The target is a DUF6907 domain-containing protein from Streptomycetaceae, possibly just one domain of it.

Target sequence: MSTERAVTILLGNGETATVPEPAWCTTSHDEQVERLADVLHEGPEIGFTVRTPYGFAESLQAALGQFPFASDPELRVPAVTVLVGDSWERFSPAGVVELADGLVVYAGRLRALGVELAAILAAGR

Starting minibinder: FSREQLVELFQFLRRLAKEYGAENFKLLEEIVVEVFKNASEEEQRIALKLLKRAAKQVQFVERER

Backbone model:
Amino acid sequence: MSTERAVTILLGNGETATVPEPAWCTTSHDEQVERLADVLHEGPEIGFTVRTPYGFAESLQAALGQFPFASDPELRVPAVTVLVGDSWERFSPAGVVELADGLVVYAGRLRALGVELAAILAAGR
Amino acid sequence: FSREQLVELFQFLRRLAKEYGAENFKLLEEIVVEVFKNASEEEQRIALKLLKRAAKQVQFVERER
């Protein structure tokens, strides 16, 4: 029995490849990739959406991701990929829990800063 | 969106990531926001989604230096 799900990928050289697709992957794979190594399986994304004058901006976007045919074996292992600053970082399960714990602490600090601002504005000073 | 339009859009976004550096995602995002400023919100979301995929591929697999 073959894999549970497969997808056919168009490569930059005009050839095709039929590859397994994990159950968590929501990627349509309609885009052409240059090489087999570029194939990216990706789950649903989470993150914050901030409206700007030019449209939407997102922060801390995160999703499951895997490059199953990458030459680097670490990239072949699924990970949580998060946009941190201007670049993407890949996290293990333990790493993502640590990040999540830090974000909880940060959220509390942000609320406290908001309370502080409200007090400042109320004082009129 | 036609499949052909999505392929062409994705190829454009990969070129953009290679030219400006995938590790400058905020800059890439600003460029794409400006390019699609007159598009619908849905079209803008699709373009930014594809940009993220292109940038990840360029950053992790292309090994641009």

All structures here are computed rather than measured, as is each verdict on whether a mutation strengthens, weakens or preserves binding.

## Trial 1: F1M/E29K/V33K

F1M/E29K/V33K ranks about level with the starting design, which remains the reference, meaning the best design so far. Binder F1 has no lasting contact, while E29 and V33 in helix 2 only graze target Q61 and Y54. None of the replacements engages the target, and binder K26 loses its contact with target D86. These positions seem peripheral enough to tolerate new charges.

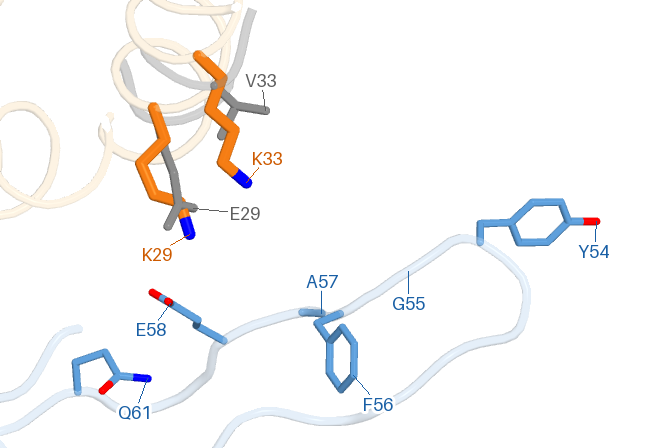
E29K/V33K near target Y54, E58 and Q61, with old side chains in gray, new ones in orange and target residues in blue. Here and below, any dashes link polar atoms that lie close in one sampled model; the text follows the consensus of the predictions, so the two can differ.

## Trial 2: F25T

Predicted binding is reduced by F25T. In helix 2, binder F25 rests against target L83 and W88 and forms a backbone-to-backbone hydrogen bond with D86. The mutant cannot be placed reliably on the target. Threonine is probably too small and polar to cover this hydrophobic patch.

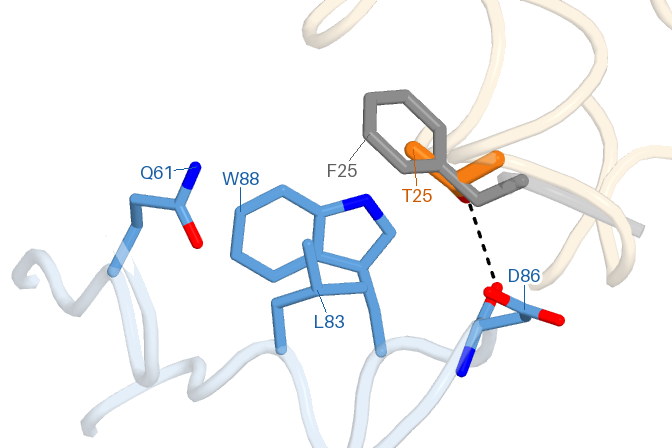
F25T with target L83, D86 and W88.

## Trial 3: A22I

A22I ranks lower. Binder A22 lies in a loop and skims target D86, and isoleucine merely brushes D86 and S87. Binder L6 gains a contact with target D30, but the backbone hydrogen bond between binder F25 and target D86 disappears. The bulkier side chain may shift the loop and the start of helix 2.

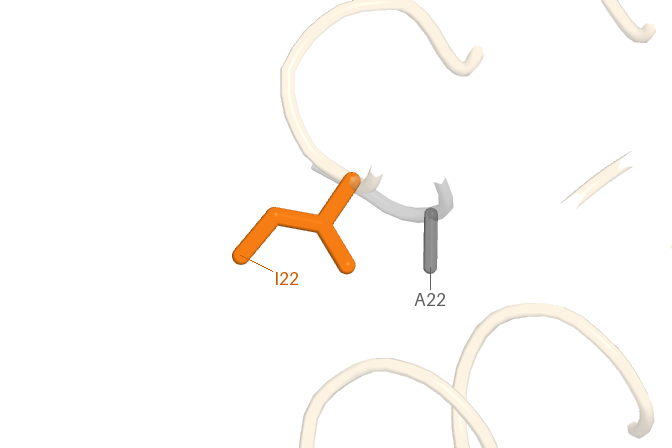
A22I, with no target residue near enough to be drawn.

## Trial 4: N24M/F60Y/V61F

With N24M/F60Y/V61F, predicted binding is reduced. Binder N24 is a loop residue that hardly reaches target D86. In helix 3, F60 nestles among target F67, L75, W88 and R90, and V61 lies against A37, D38 and F67, with its backbone hydrogen-bonded to R35. The model gives no dependable complex for the mutant. An added hydroxyl at 60 or a ring at 61 could crowd the site, but the effects cannot be separated.

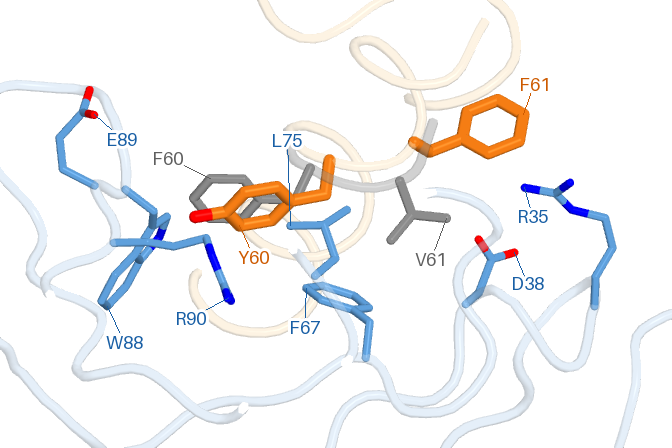
F60Y/V61F with target R35, D38, F67, L75, W88 and R90.

## Trial 5: R53A/E62P

The double mutant R53A/E62P ranks lower. From helix 3, binder R53 forms salt bridges with target E31 and E42, hydrogen-bonds to T27 and the L40 backbone, and leans on both of those residues. Binder E62 sits near the similarly charged target D38. The mutant's placement is uncertain. Alanine cannot supply arginine's network, and proline may disrupt the helix, so either could be responsible.

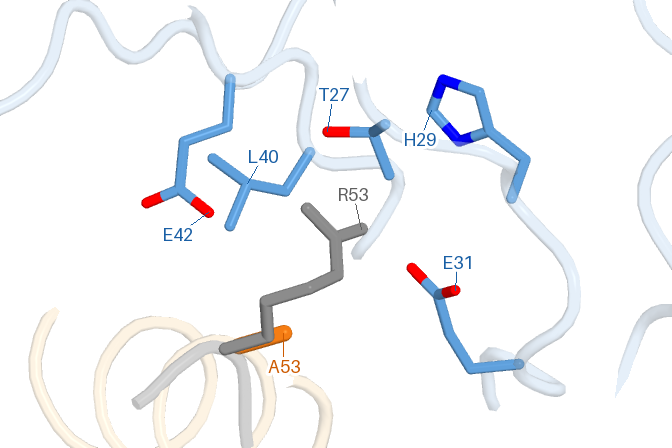
R53A with target T27, E31, L40 and E42.

## Trial 6: V7I/L48I

V7I/L48I improves predicted binding and becomes the reference. In helix 1, binder V7 only grazes target D30 and Q32, whereas the longer isoleucine settles against L10 and Q32. In helix 3, L48I gives up a faint contact with target F56. Elsewhere, binder R14 loses its salt bridge to target D38, and binder E64 comes against target D72 despite their shared charge. Closer packing at 7 is a plausible source of the gain, though neither mutation is tested alone.

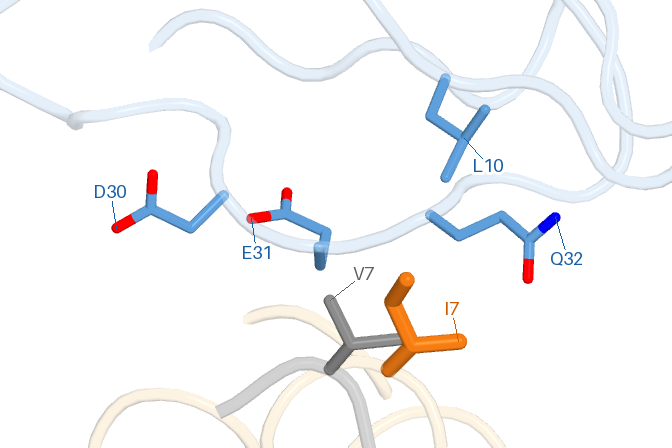
V7I with target L10, D30, E31 and Q32.

## Trial 7: I7K/K56S/V61A

I7K/K56S/V61A ranks far lower than the new reference. Binder I7 contacts target L10 and Q32, and V61 contacts A37 and F67. K56, in helix 3, runs along target L40, E42, T81 and W88 and pairs its charge with E42. No trustworthy arrangement emerges for the mutant. Shortening 56 and 61 while putting a charge at 7 probably weakens several patches at once.

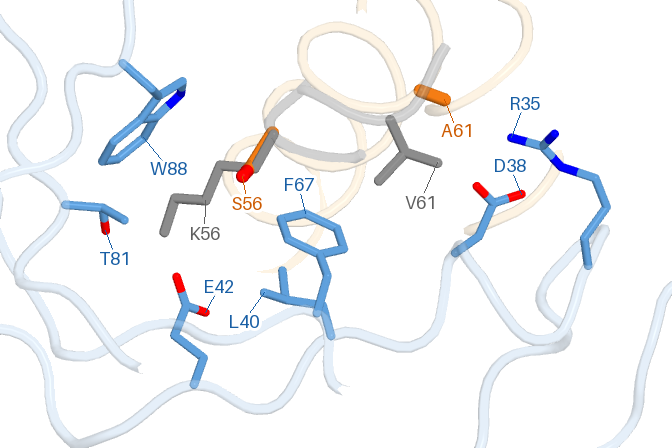
K56S/V61A with target L40, E42, F67, T81 and W88.

## Trial 8: K26R/K52R/F60I

Predicted binding is greatly reduced with K26R/K52R/F60I. Binder R26 only skims target D86, where lysine made firmer contact. In helix 3, R52 keeps the salt bridges to target E45 and E58 and the contact with W88, though it no longer lies against E45. I60 retains target F67, L75 and R90 but loses T81 and W88.

Binder F25 also loses target W88, and V61 loses A37. New polar links, including binder R14 to target D38, do not compensate. Poorer coverage of W88 may explain the drop, although no one mutation can be blamed.

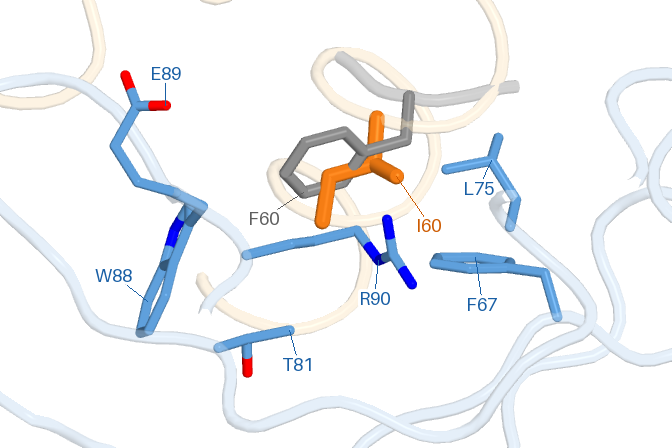
F60I with target F67, L75, T81, W88 and R90.

## Trial 9: Q57I

Q57I leaves predicted binding essentially unchanged and is not kept. In helix 3, binder Q57 touches target D38 and hydrogen-bonds to its backbone. Isoleucine gives up that bond but lies against both D38 and L40, while binder R53 loses some packing with target E31. The added nonpolar contact appears to balance these losses.

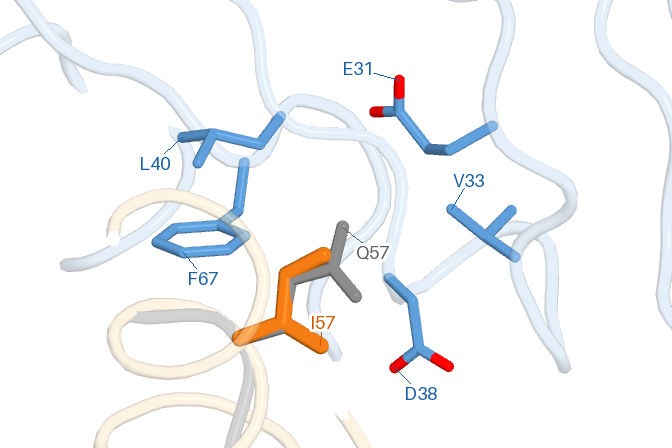
Q57I with target D38, L40 and F67.

## Trial 10: F60L

On its own, F60L ranks lower. Binder L60 still meets target F67 and R90 but no longer reaches L75, T81 or W88, and binder V61 loses target A37. A restored salt bridge from binder R14 to target D38 and a contact from binder Q59 to target S87 are not enough. Hydrophobicity alone seems insufficient here: the pocket appears to suit phenylalanine's broad, flat ring.

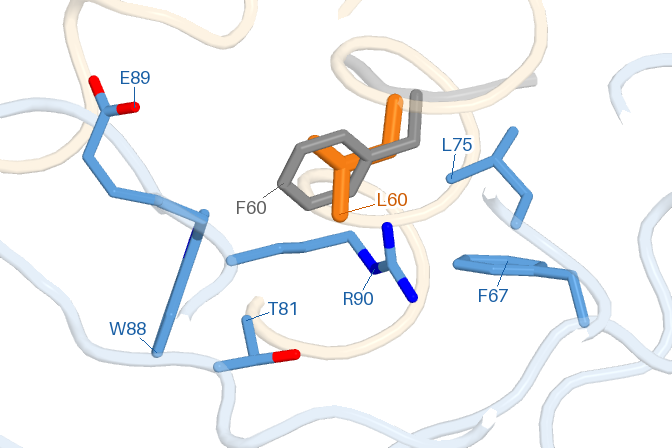
F60L with target F67, L75, T81, W88 and R90.

## Trial 11: R14G/F60M/E64Y

R14G/F60M/E64Y sharply reduces predicted binding. In the reference, binder R14 in helix 1 pairs with target E34, F60 fills its pocket, and E64 in the terminal loop touches target D72. The mutant has no well-defined position on the target. Losing the ring at 60 probably contributes, given trial 10, and glycine may also loosen helix 1.

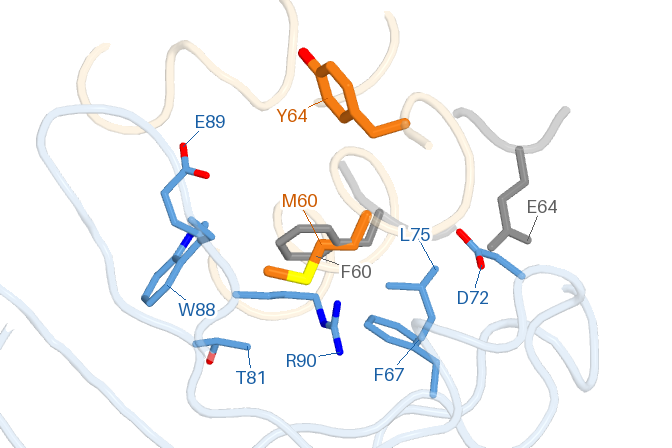
F60M/E64Y with target F67, D72, L75, W88 and R90.

## Trial 12: F1M/Q57I/V61R

F1M/Q57I/V61R ranks higher and takes over as the reference. Binder M1 stays clear of the target. I57 trades the hydrogen bond to the target D38 backbone for contacts with L40 and F67, and binder R53 again loses packing with target E31. R61 preserves valine's contacts with target A37 and F67, while adding a hydrogen bond to the A37 backbone and both packing and a salt bridge with D38.

Arginine's long stem and charged tip seem to suit this mixed surface, even with positive target R35 nearby. Since F1M and Q57I each appeared in a neutral trial, V61R is the likeliest contributor, but it may depend on I57.

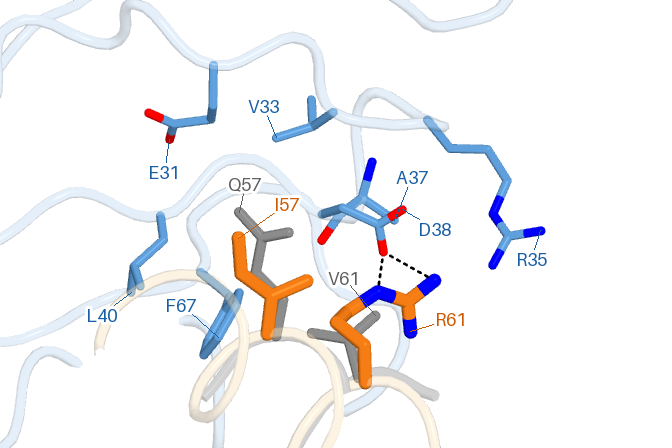
Q57I/V61R with target R35, A37, D38, L40 and F67.

## Trial 13: L6K

Predicted binding is improved by L6K, which is carried forward in the reference. Binder L6 in helix 1 rests against target D30, a poor chemical match for leucine. Lysine keeps that contact and adds a salt bridge. With no other contact changing, the charge pairing is the probable reason for the gain.

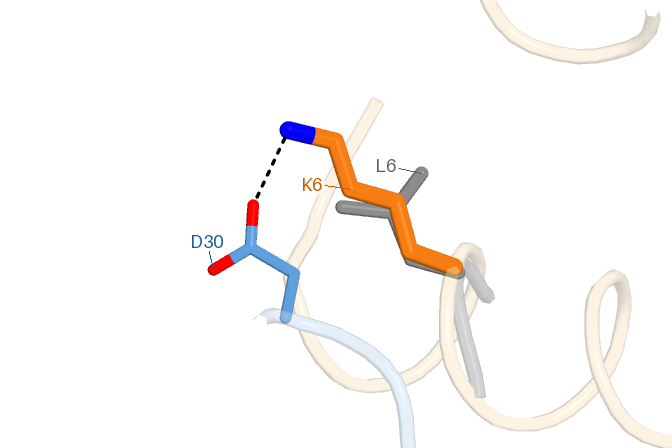
L6K with target D30.

## Trial 14: F10N/K52R/F60D

The F10N/K52R/F60D variant ranks far lower. In helix 1, binder N10 keeps target E31 but loses the contact that phenylalanine made with Q32. R52 reproduces lysine's contacts with target E45 and W88. D60 retains only target F67 and L75, losing T81, W88 and R90.

Binder F25 also leaves target W88, and R61 loses its hydrogen bond to target A37. New polar links, such as binder R63 to target E89, do not make up for this. A carboxylate in the largely hydrophobic pocket is the main suspect, though F10N may add to the cost.

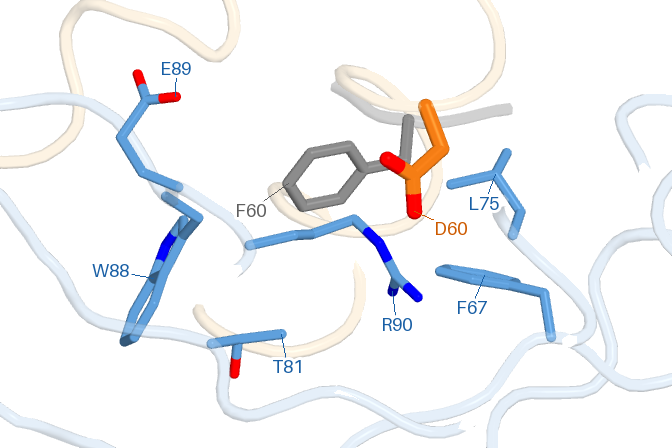
F60D with target F67, L75, T81, W88 and R90.

## Trial 15: K56R

K56R reduces predicted binding despite conserving the charge. Binder R56 keeps target L40 and W88 and the salt bridge with E42, and even adds a salt bridge with E45. However, it no longer fits closely against E42 or T81. Lysine's slimmer shape apparently matters more here than an extra charge pair.

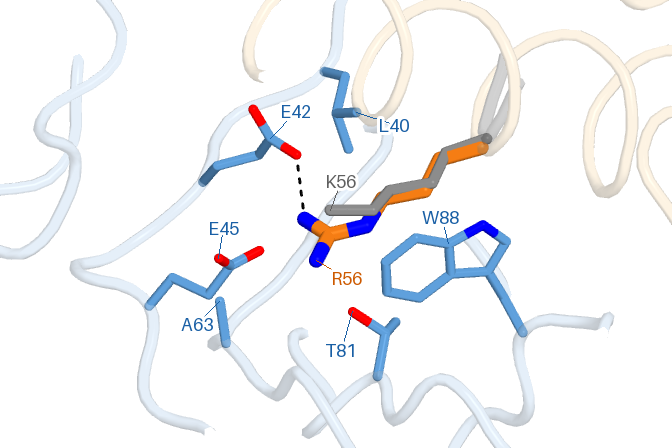
K56R with target L40, E42, E45, T81 and W88.

## Trial 16: K26E/R53I/R61E

K26E/R53I/R61E ranks far below the reference. Binder K26 lies just within reach of target D86, R53 bridges target E31 and E42, and R61 pairs with target D38. The model cannot settle on a complex for the mutant. Each mutation removes a positive charge facing an acidic residue, and the glutamates introduce negative ones, so lost attraction and added repulsion are a likely explanation.

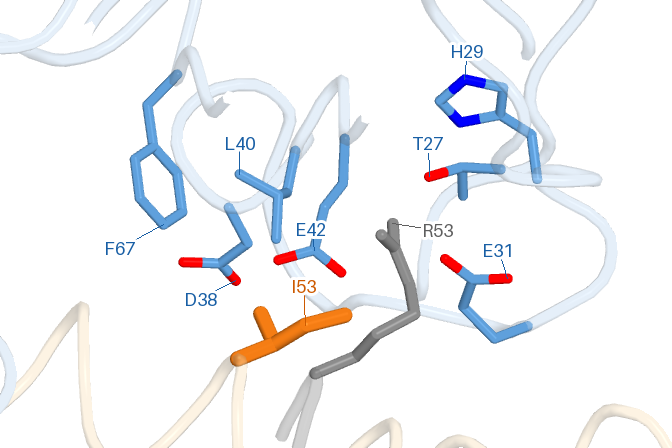
R53I with target T27, E31, L40 and E42.

## Trial 17: Q59R

With Q59R, predicted binding stays about the same, and the reference stands. In helix 3, binder Q59 lies against target W88 and hydrogen-bonds to its backbone. Arginine keeps that bond and adds a hydrogen bond to S87 and a salt bridge with E89, but gives up the packing against W88. Binder F60 gains target E89, while binder E23 loses target S87. The gains and losses seem to cancel.

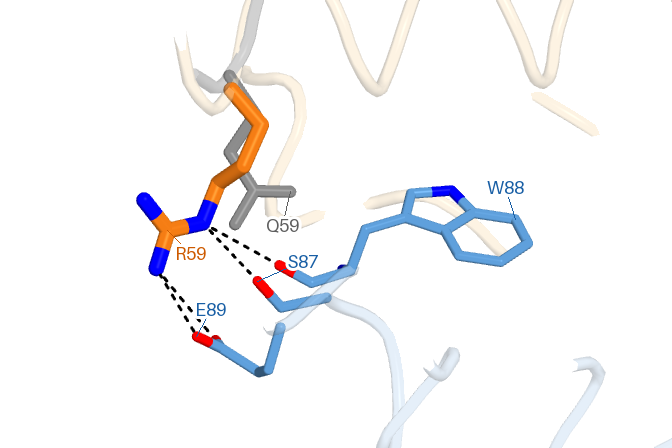
Q59R with target S87, W88 and E89.

## The final design

The best design comes from trial 13 and carries F1M/L6K/V7I/L48I/Q57I/V61R. It ranks far higher than the start, and its interface is predicted with confidence.

Final sequence: MSREQKIELFQFLRRLAKEYGAENFKLLEEIVVEVFKNASEEEQRIAIKLLKRAAKIVQFRERER

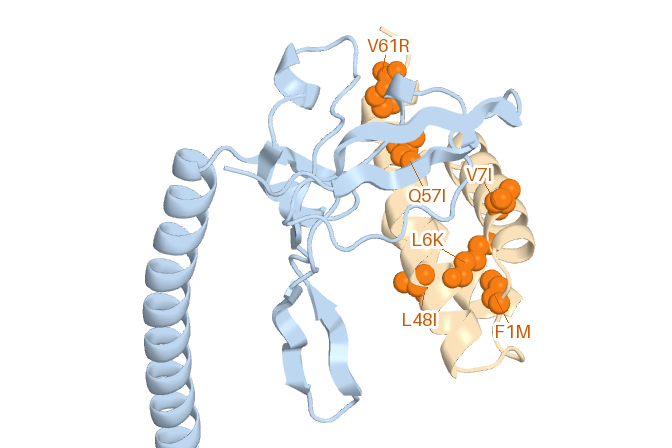
The final complex, with the target in pale blue, the binder in pale orange and side chains that differ from the start as orange spheres.

## What the target wants

The predictions favor aromatic side chains around target W88. Binder F60 fills the pocket it forms with F67, L75, T81 and R90, while binder F25 covers L83 and W88 and holds a backbone hydrogen bond to D86. Single substitutions at either position rank lower, as does the bulkier A22I in the loop before F25.

Around these rings, the predictions favor long, positive side chains that both lie along the surface and reach its acids: binder K52 for target E45, R53 for E31 and E42, K56 for E42, R61 for D38, and K6 for D30. Shape counts too, with lysine preferred to arginine at 56. Binder I7 and F10 add nonpolar contact at target Q32, position 57 accepts glutamine or isoleucine, and 59 accepts glutamine or arginine. Binder positions 1, 29 and 33 appear tolerant.

The predictions argue against replacing the rings at 25 and 60, stripping or reversing the positive charges that face the target's acids, and giving up close packing just to gain another salt bridge.